The starting design is an 83-residue minibinder against Cas2, a CRISPR-associated endoribonuclease from Desulfovibrio, and it sits along the end of the target chain.

Target sequence: MDGHYLVLYDIADNRRLARAASIVLDYGVRVQRSVYEVYLTQHTLQVLQCRLAAVIDPEEDGVKIFPLCESCAGRRRACGATLPQASEPLPWTVI

Starting design: SRSLVIRYNRETVRFVRRFKRRHPRIHAIVYVERDKNGNYVIRILIFLPSRREGRIMRRLLRRFVRRLGLPSSIRIRLEQFFN

The binder's first strand pairs with the target's last, with backbone hydrogen bonds from binder Ala28, Val30 and Val32 to target Ile95, Thr93 and Pro91, respectively. Its first helix lies against the same stretch, while binder Phe47 and Phe81 rest on target Arg15. All structures and outcomes here are computed predictions, with no laboratory measurement behind them.

Each mutant is made from, and compared with, the best design so far, called the reference. Mutated residues always belong to the binder.

## Mutant 1: positions 31 and 47

Changing Tyr31 to Leu and Phe47 to Ile is predicted to make the binder bind worse. In the reference, Tyr31 on the first strand rests against target Trp92, and Phe47 on the second against target Arg15 and Ala18. The mutant cannot be placed reliably. Smaller aliphatic groups may cover these surfaces less well than flat rings, though either mutation could be responsible.

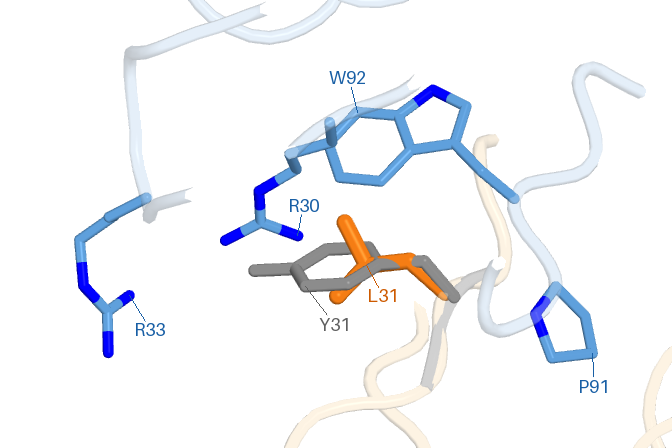
Tyr31 to Leu on the earlier pose near target Pro91 and Trp92, with the old side chain gray, the new one orange and target residues blue. In every panel, a dashed line is a polar contact in that particular model; some don't hold up in repeat predictions, and the text doesn't count them.

## Mutant 2: positions 20, 29 and 40

As a result of Lys20 to Met, Ile29 to Phe and Tyr40 to Leu, predicted affinity decreases. Helical Lys20 originally touches target Ile95, Ile29 meets target Ala18 and Trp92, and Tyr40 covers target Leu90. The replacements are all hydrophobic, yet no dependable binding arrangement emerges, suggesting that shape matters as well.

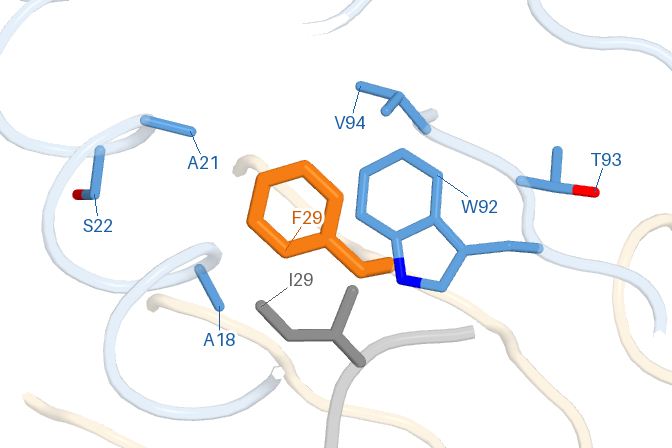
Ile29 to Phe beside target Ala18, Trp92 and Val94.

## Mutant 3: position 28

With Ala28 to Ile included, the binder is expected to underperform the reference. Ala28 hydrogen-bonds to target Ile95 through its backbone, which isoleucine could do equally well in principle. The mutant's placement is nevertheless uncertain, perhaps because the larger, branched side chain crowds its surroundings.

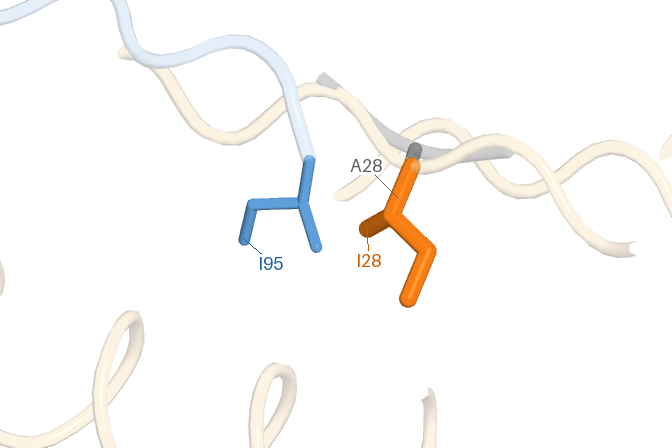
Ala28 to Ile on the earlier pose, next to target Ile95.

## Mutant 4: position 33

Changing Glu33 to Asp leaves predicted binding about the same. Glu33, on the first strand, only grazes target Arg33 and Leu90. The shorter aspartate keeps the charge but makes no consistent contact, and the pose shifts. There seems to have been little to lose, and the starting design remains the reference.

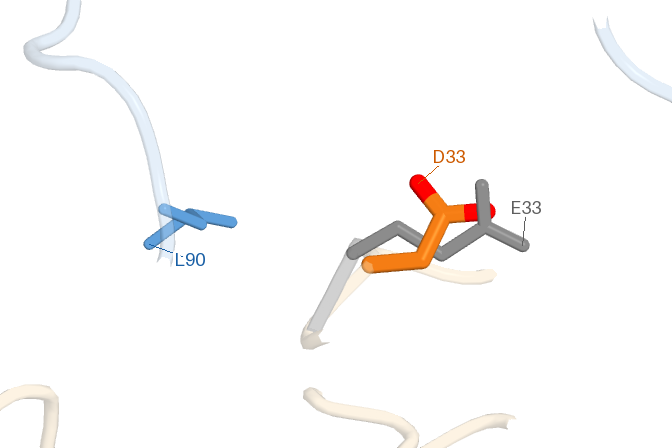
Glu33 to Asp near target Leu90, with the old binder laid onto the new pose.

## Mutant 5: positions 28 and 79

With Ala28 to Ile and Glu79 to Leu, computed affinity falls. Glu79, on the third strand, merely brushes target Asn14 in the reference. As with Ile28 alone, the complex is poorly defined, so leucine does not compensate for the change at the strand pairing.

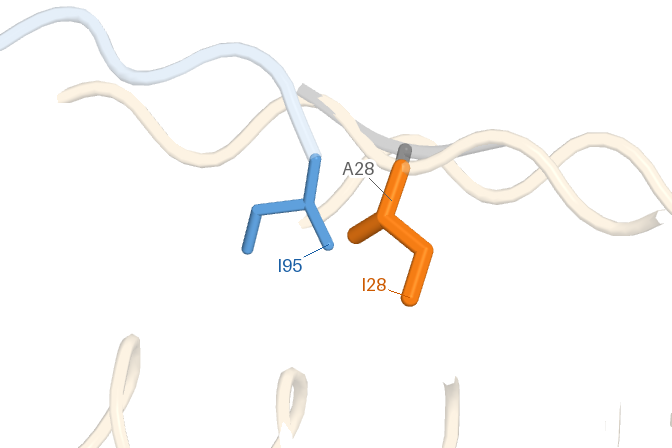
Ala28 to Ile beside target Ile95, overlaid on the earlier pose.

## Mutant 6: positions 31 and 32

A binder carrying Tyr31 to Ala and Val32 to Gln is predicted to trail the reference. Alanine removes the ring that meets target Trp92, and glutamine puts a polar group where valine fits against target Leu90 and Pro91. Either could loosen the paired strands, and no convincing pose is found.

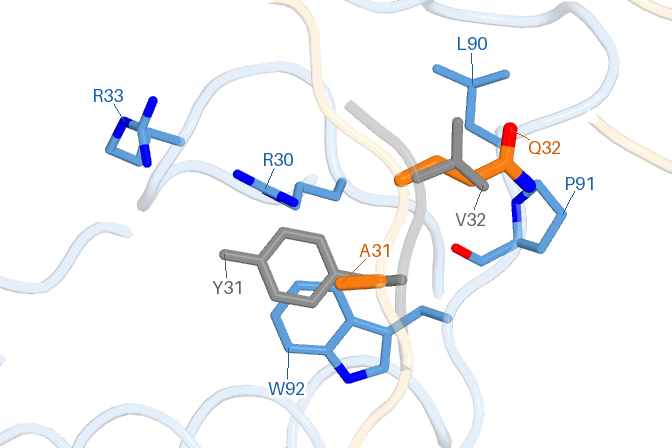
Tyr31 to Ala and Val32 to Gln on the earlier pose, near target Leu90, Pro91 and Trp92.

## Mutant 7: positions 9 and 31

Changing Asn9 to Phe and Tyr31 to Phe is predicted to make the binder bind better. On the helix, Asn9 reaches only target Pro91, whereas Phe9 extends across Pro91, Trp92 and Thr93. Phe31 keeps target Trp92 and adds target Leu25 and Arg30.

The pose shifts, costing binder Arg2 its hydrogen bond to target Glu88, binder Ile6 its contact with target Pro91, and binder Ile29 its contact with target Trp92. Broader nonpolar packing plausibly outweighs these losses, though the credit cannot be divided between the rings. This mutant becomes the reference.

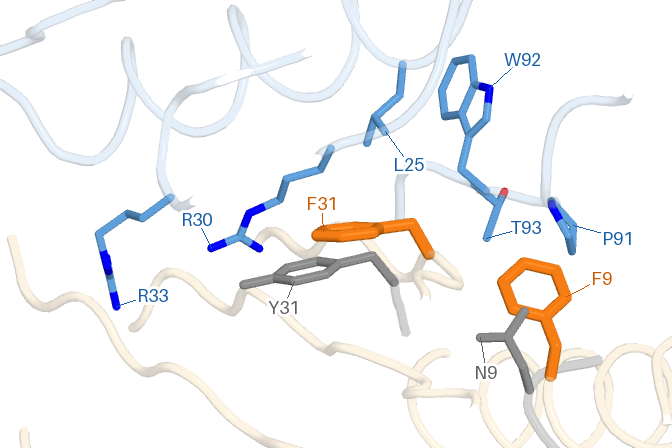
Asn9 to Phe and Tyr31 to Phe among target Leu25, Arg30, Pro91, Trp92 and Thr93.

## Mutant 8: positions 27 and 82

As a result of His27 to Asn and Phe82 to Lys, modelled affinity decreases. His27, on the first strand, leans on target Arg15, while Asn27 only skims target Ile95. Lys82 loses phenylalanine's marginal contact with target Asn14, and the pose moves. Weaker packing near target Asn14 and Arg15 may be the cause.

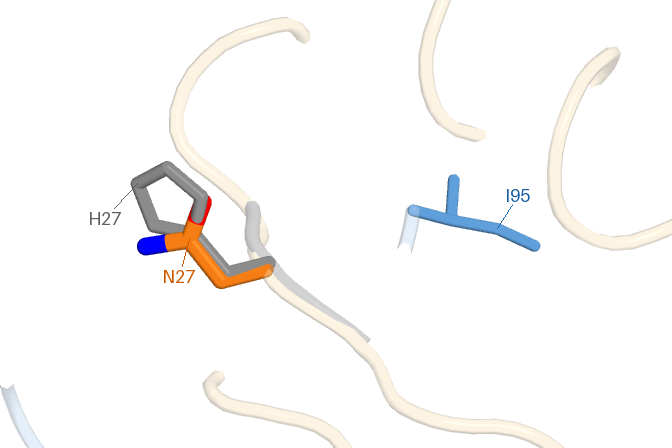
His27 to Asn near target Ile95, with the old binder superimposed on the new pose.

## Mutant 9: position 81

With Phe81 to Leu, the binder is expected to fall behind the reference. Phe81, on the third strand, has no regular partner in this reference, whereas Leu81 settles against target Asn14 and Leu17. The added contacts do not explain the decline.

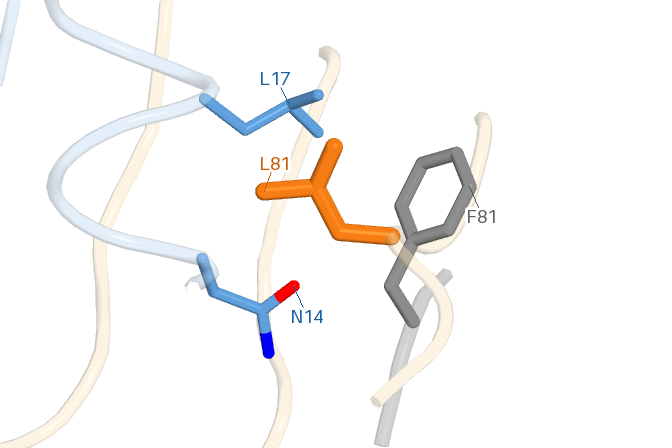
Phe81 to Leu near target Asn14 and Leu17, with the old binder laid onto the new pose.

## Mutant 10: positions 33 and 47

Changing Glu33 to Gln and Phe47 to Glu strengthens predicted binding. Glu33 hardly reaches target Arg30 and Leu90, but neutral Gln33 lies against target Val29. Phe47 rests on target Asn14 and Ala18, whereas Glu47 meets a different patch, hydrogen-bonding to target Thr41 and the backbone of Thr44 and touching His43. A carboxylate suits such hydroxyl and backbone donors.

Binder Phe31 also gains target Gly28 and Tyr39, and binder Ile29 gains target Val94. Both mutations pass into the new reference.

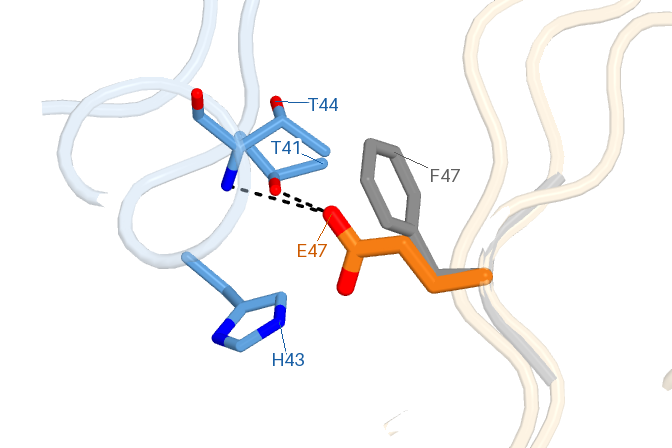
Phe47 to Glu at target Thr41, His43 and Thr44, with the old binder laid onto the new pose.

## Mutant 11: positions 9, 31 and 47

With Phe9 to Asn, Phe31 to Met and Glu47 to Ile, computed affinity drops sharply. These mutations remove both rings that contact target Trp92, along with the carboxylate that bonds to target Thr41 and Thr44. The binder has no reliable placement, and the losses cannot be weighed separately.

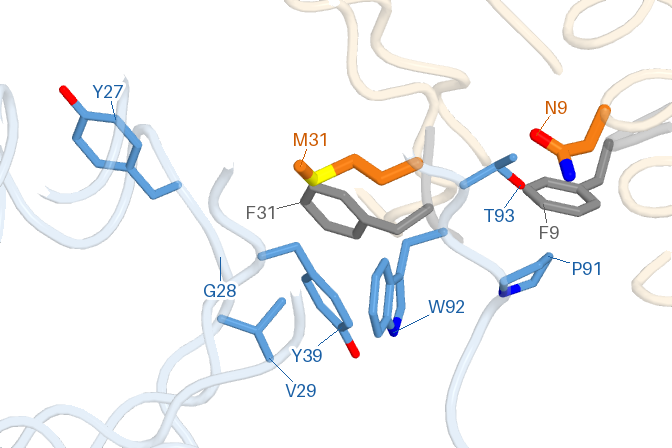
Phe9 to Asn and Phe31 to Met near target Gly28, Tyr39, Pro91, Trp92 and Thr93.

## Mutant 12: positions 9 and 13

A binder carrying Phe9 to Leu and Val13 to Asp is expected to fall far short of the reference. Leucine offers less surface to target Pro91, Trp92 and Thr93, and aspartate brings a charge where valine rests on target Thr93. Either may unsettle the helix face, and the resulting pose is uncertain.

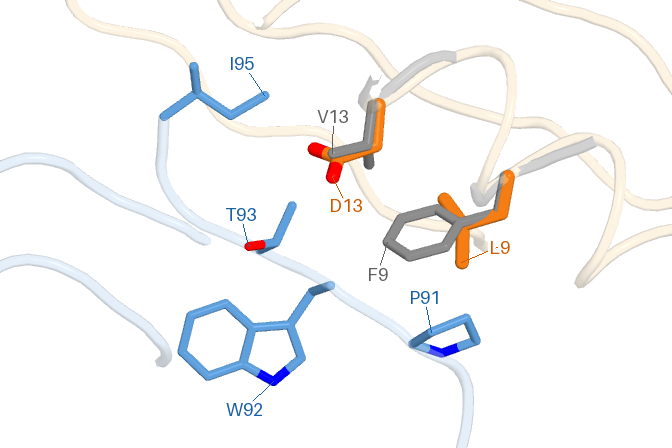
Phe9 to Leu and Val13 to Asp on the earlier pose, along target Pro91, Trp92, Thr93 and Ile95.

## Mutant 13: positions 9 and 45

Changing Phe9 to His and Leu45 to Tyr is predicted to make binding much worse. Histidine offers target Trp92 a smaller, more polar ring, while tyrosine adds bulk where Leu45, on the second strand, fits against target Tyr27. The complex is unresolved, so neither change can be singled out.

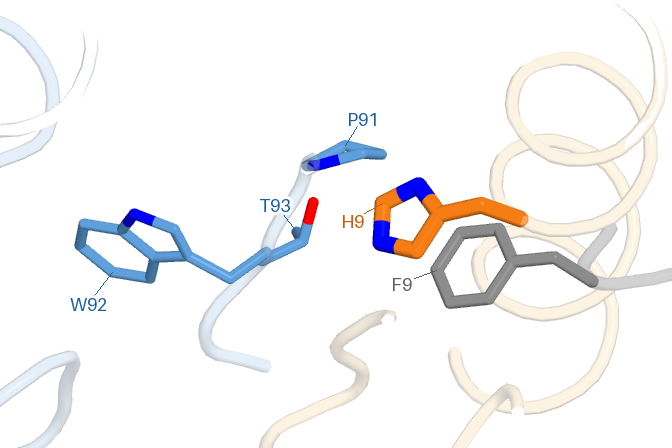
Phe9 to His beside target Pro91, Trp92 and Thr93.

## Mutant 14: positions 9 and 81

As a result of Phe9 to Glu and Phe81 to Leu, predicted affinity falls steeply. Glutamate is poorly suited to the largely nonpolar surface of target Pro91 and Trp92, and leucine replaces a ring that now contacts target Asp26 and Tyr27. No trustworthy pose remains. Every replacement of Phe9 so far accompanies a large predicted loss, although always alongside another mutation.

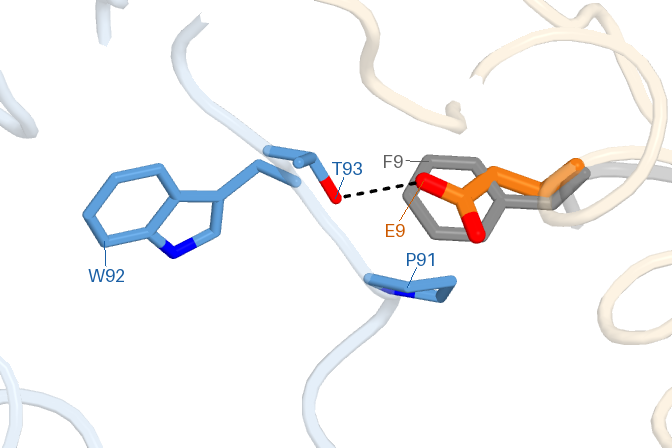
Phe9 to Glu facing target Pro91, Trp92 and Thr93.

## Mutant 15: position 47

With Glu47 to Ser, the binder is expected to underperform the reference. Serine stays near target Thr41, His43 and Thr44 but makes only glancing contact and loses the hydrogen bonds. This single mutation suggests that the site needs glutamate's reach or charge, beyond polarity alone.

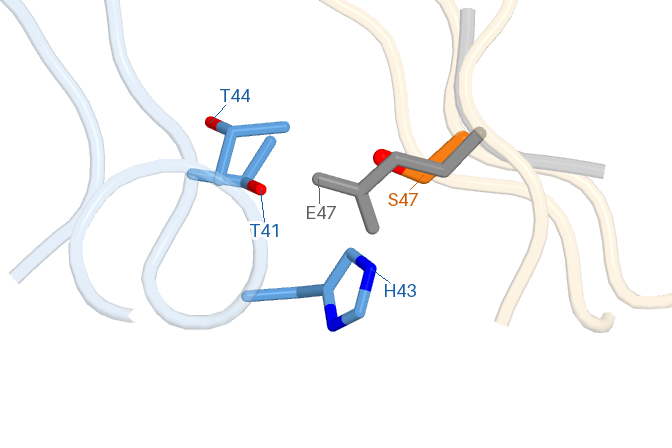
Glu47 to Ser at target Thr41, His43 and Thr44.

## Mutant 16: position 27

Changing His27 to Arg is predicted to improve binding. Histidine just brushes target Thr41 and Ile95, whereas the longer, positively charged arginine lies against Thr41 and forms a salt bridge with target Asp2. That charge pairing probably drives the gain.

Binder Gln33 trades its contact with target Val29 for hydrogen bonds to the backbone of target Leu25 and Gly28, and binder Phe31 adds target Tyr27. Binder Arg43 loses a hydrogen bond to target Gly28, and binder Glu47 no longer packs against target Thr44. The mutant becomes the reference.

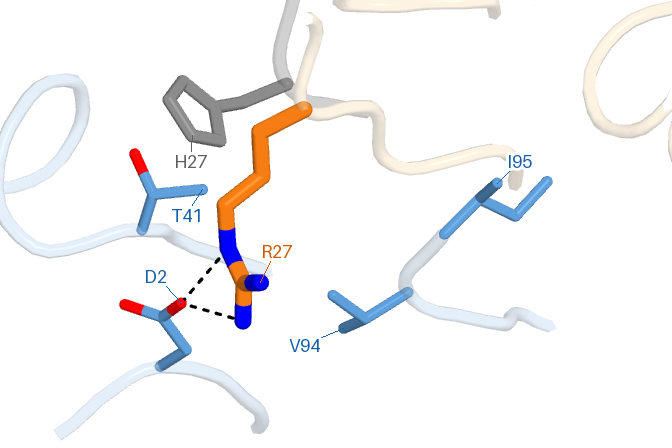
His27 to Arg near target Asp2, Thr41 and Ile95.

## Mutant 17: positions 27 and 31

With Arg27 to His and Phe31 to Met, modelled affinity decreases greatly. Histidine gives up the salt bridge to target Asp2. Methionine retains target Tyr39 and Trp92 but loses target Tyr27 and Gly28. Binder Arg43 also loses its salt bridge to target Asp26, although binder Glu79 no longer sits near that like charge. The drop exceeds the earlier gain from Arg27, suggesting that the Phe31 ring matters too.

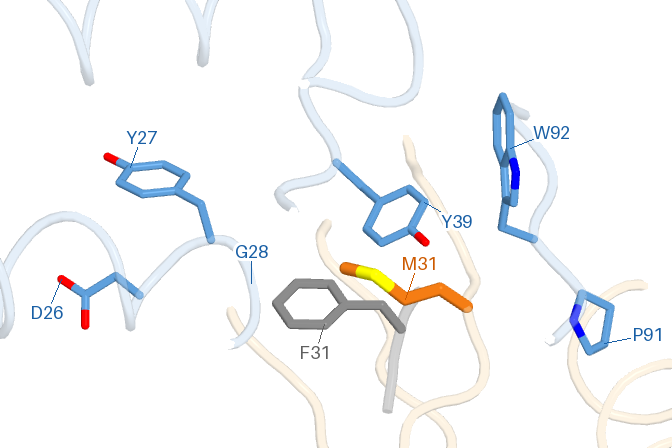
Phe31 to Met among target Tyr27, Gly28, Tyr39 and Trp92.

## Mutant 18: positions 20, 29 and 81

A binder carrying Lys20 to Ile, Ile29 to Val and Phe81 to Tyr is predicted to outbind the reference. Ile20 preserves the contact with target Ile95 using a wholly nonpolar side chain. The smaller Val29 keeps target Tyr39 and Leu40 but releases Thr41. Phe81 touches target His43 and Thr44, whereas Tyr81 lies against target Tyr27, Thr44 and Val47 and hydrogen-bonds to Tyr27, plausibly through its added hydroxyl.

Binder Arg27 also exchanges its contact with target Thr41 for a hydrogen bond to the backbone of target Ile95. The individual contributions are unknown, and all three mutations are kept.

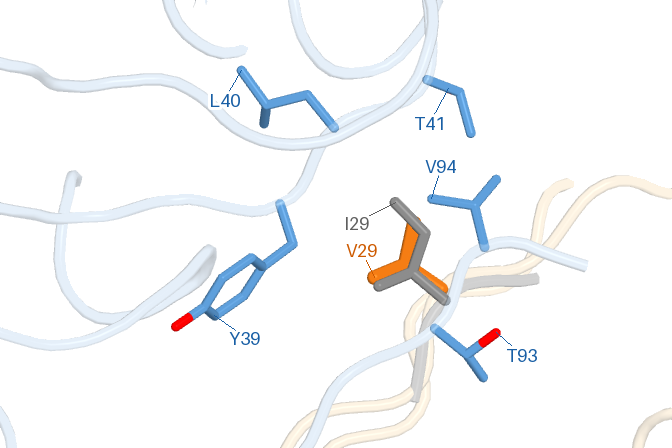
Ile29 to Val near target Tyr39, Leu40 and Thr41.

## What the target wants

Mutant 18 is the best design overall, with a confidently modelled interface and far better predicted binding than the start. It carries Phe9, Ile20, Arg27, Val29, Phe31, Gln33, Glu47 and Tyr81.

Final design: SRSLVIRYFRETVRFVRRFIRRHPRIRAVVFVQRDKNGNYVIRILIELPSRREGRIMRRLLRRFVRRLGLPSSIRIRLEQYFN

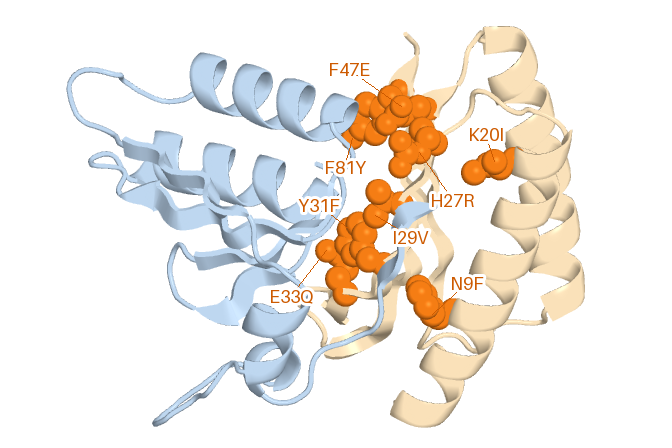
The final complex, with the target pale blue, the binder pale orange and side chains that differ from the start as orange spheres.

The predictions favor a binder that pairs with the target's last strand through Ala28, Val30 and Val32, with phenylalanines at binder positions 9 and 31 against target Trp92. Nonpolar side chains at binder positions 13, 20, 29 and 45 accompany this core.

Around it, they favor polar groups long enough to reach a partner: binder Arg27 for target Asp2 and binder Glu47 for target Thr41 have the clearest support. Binder Gln33 to the backbone of target Leu25 and Gly28, binder Arg43 to target Asp26, and binder Tyr81 to target Tyr27 complete the pattern, though none is tested alone.

The predictions disfavor bulky isoleucine at binder position 28, short serine at 47 and leucine at 81. Combinations that remove the phenylalanine at 9, or the aromatic ring at 31, consistently give weaker predicted binding.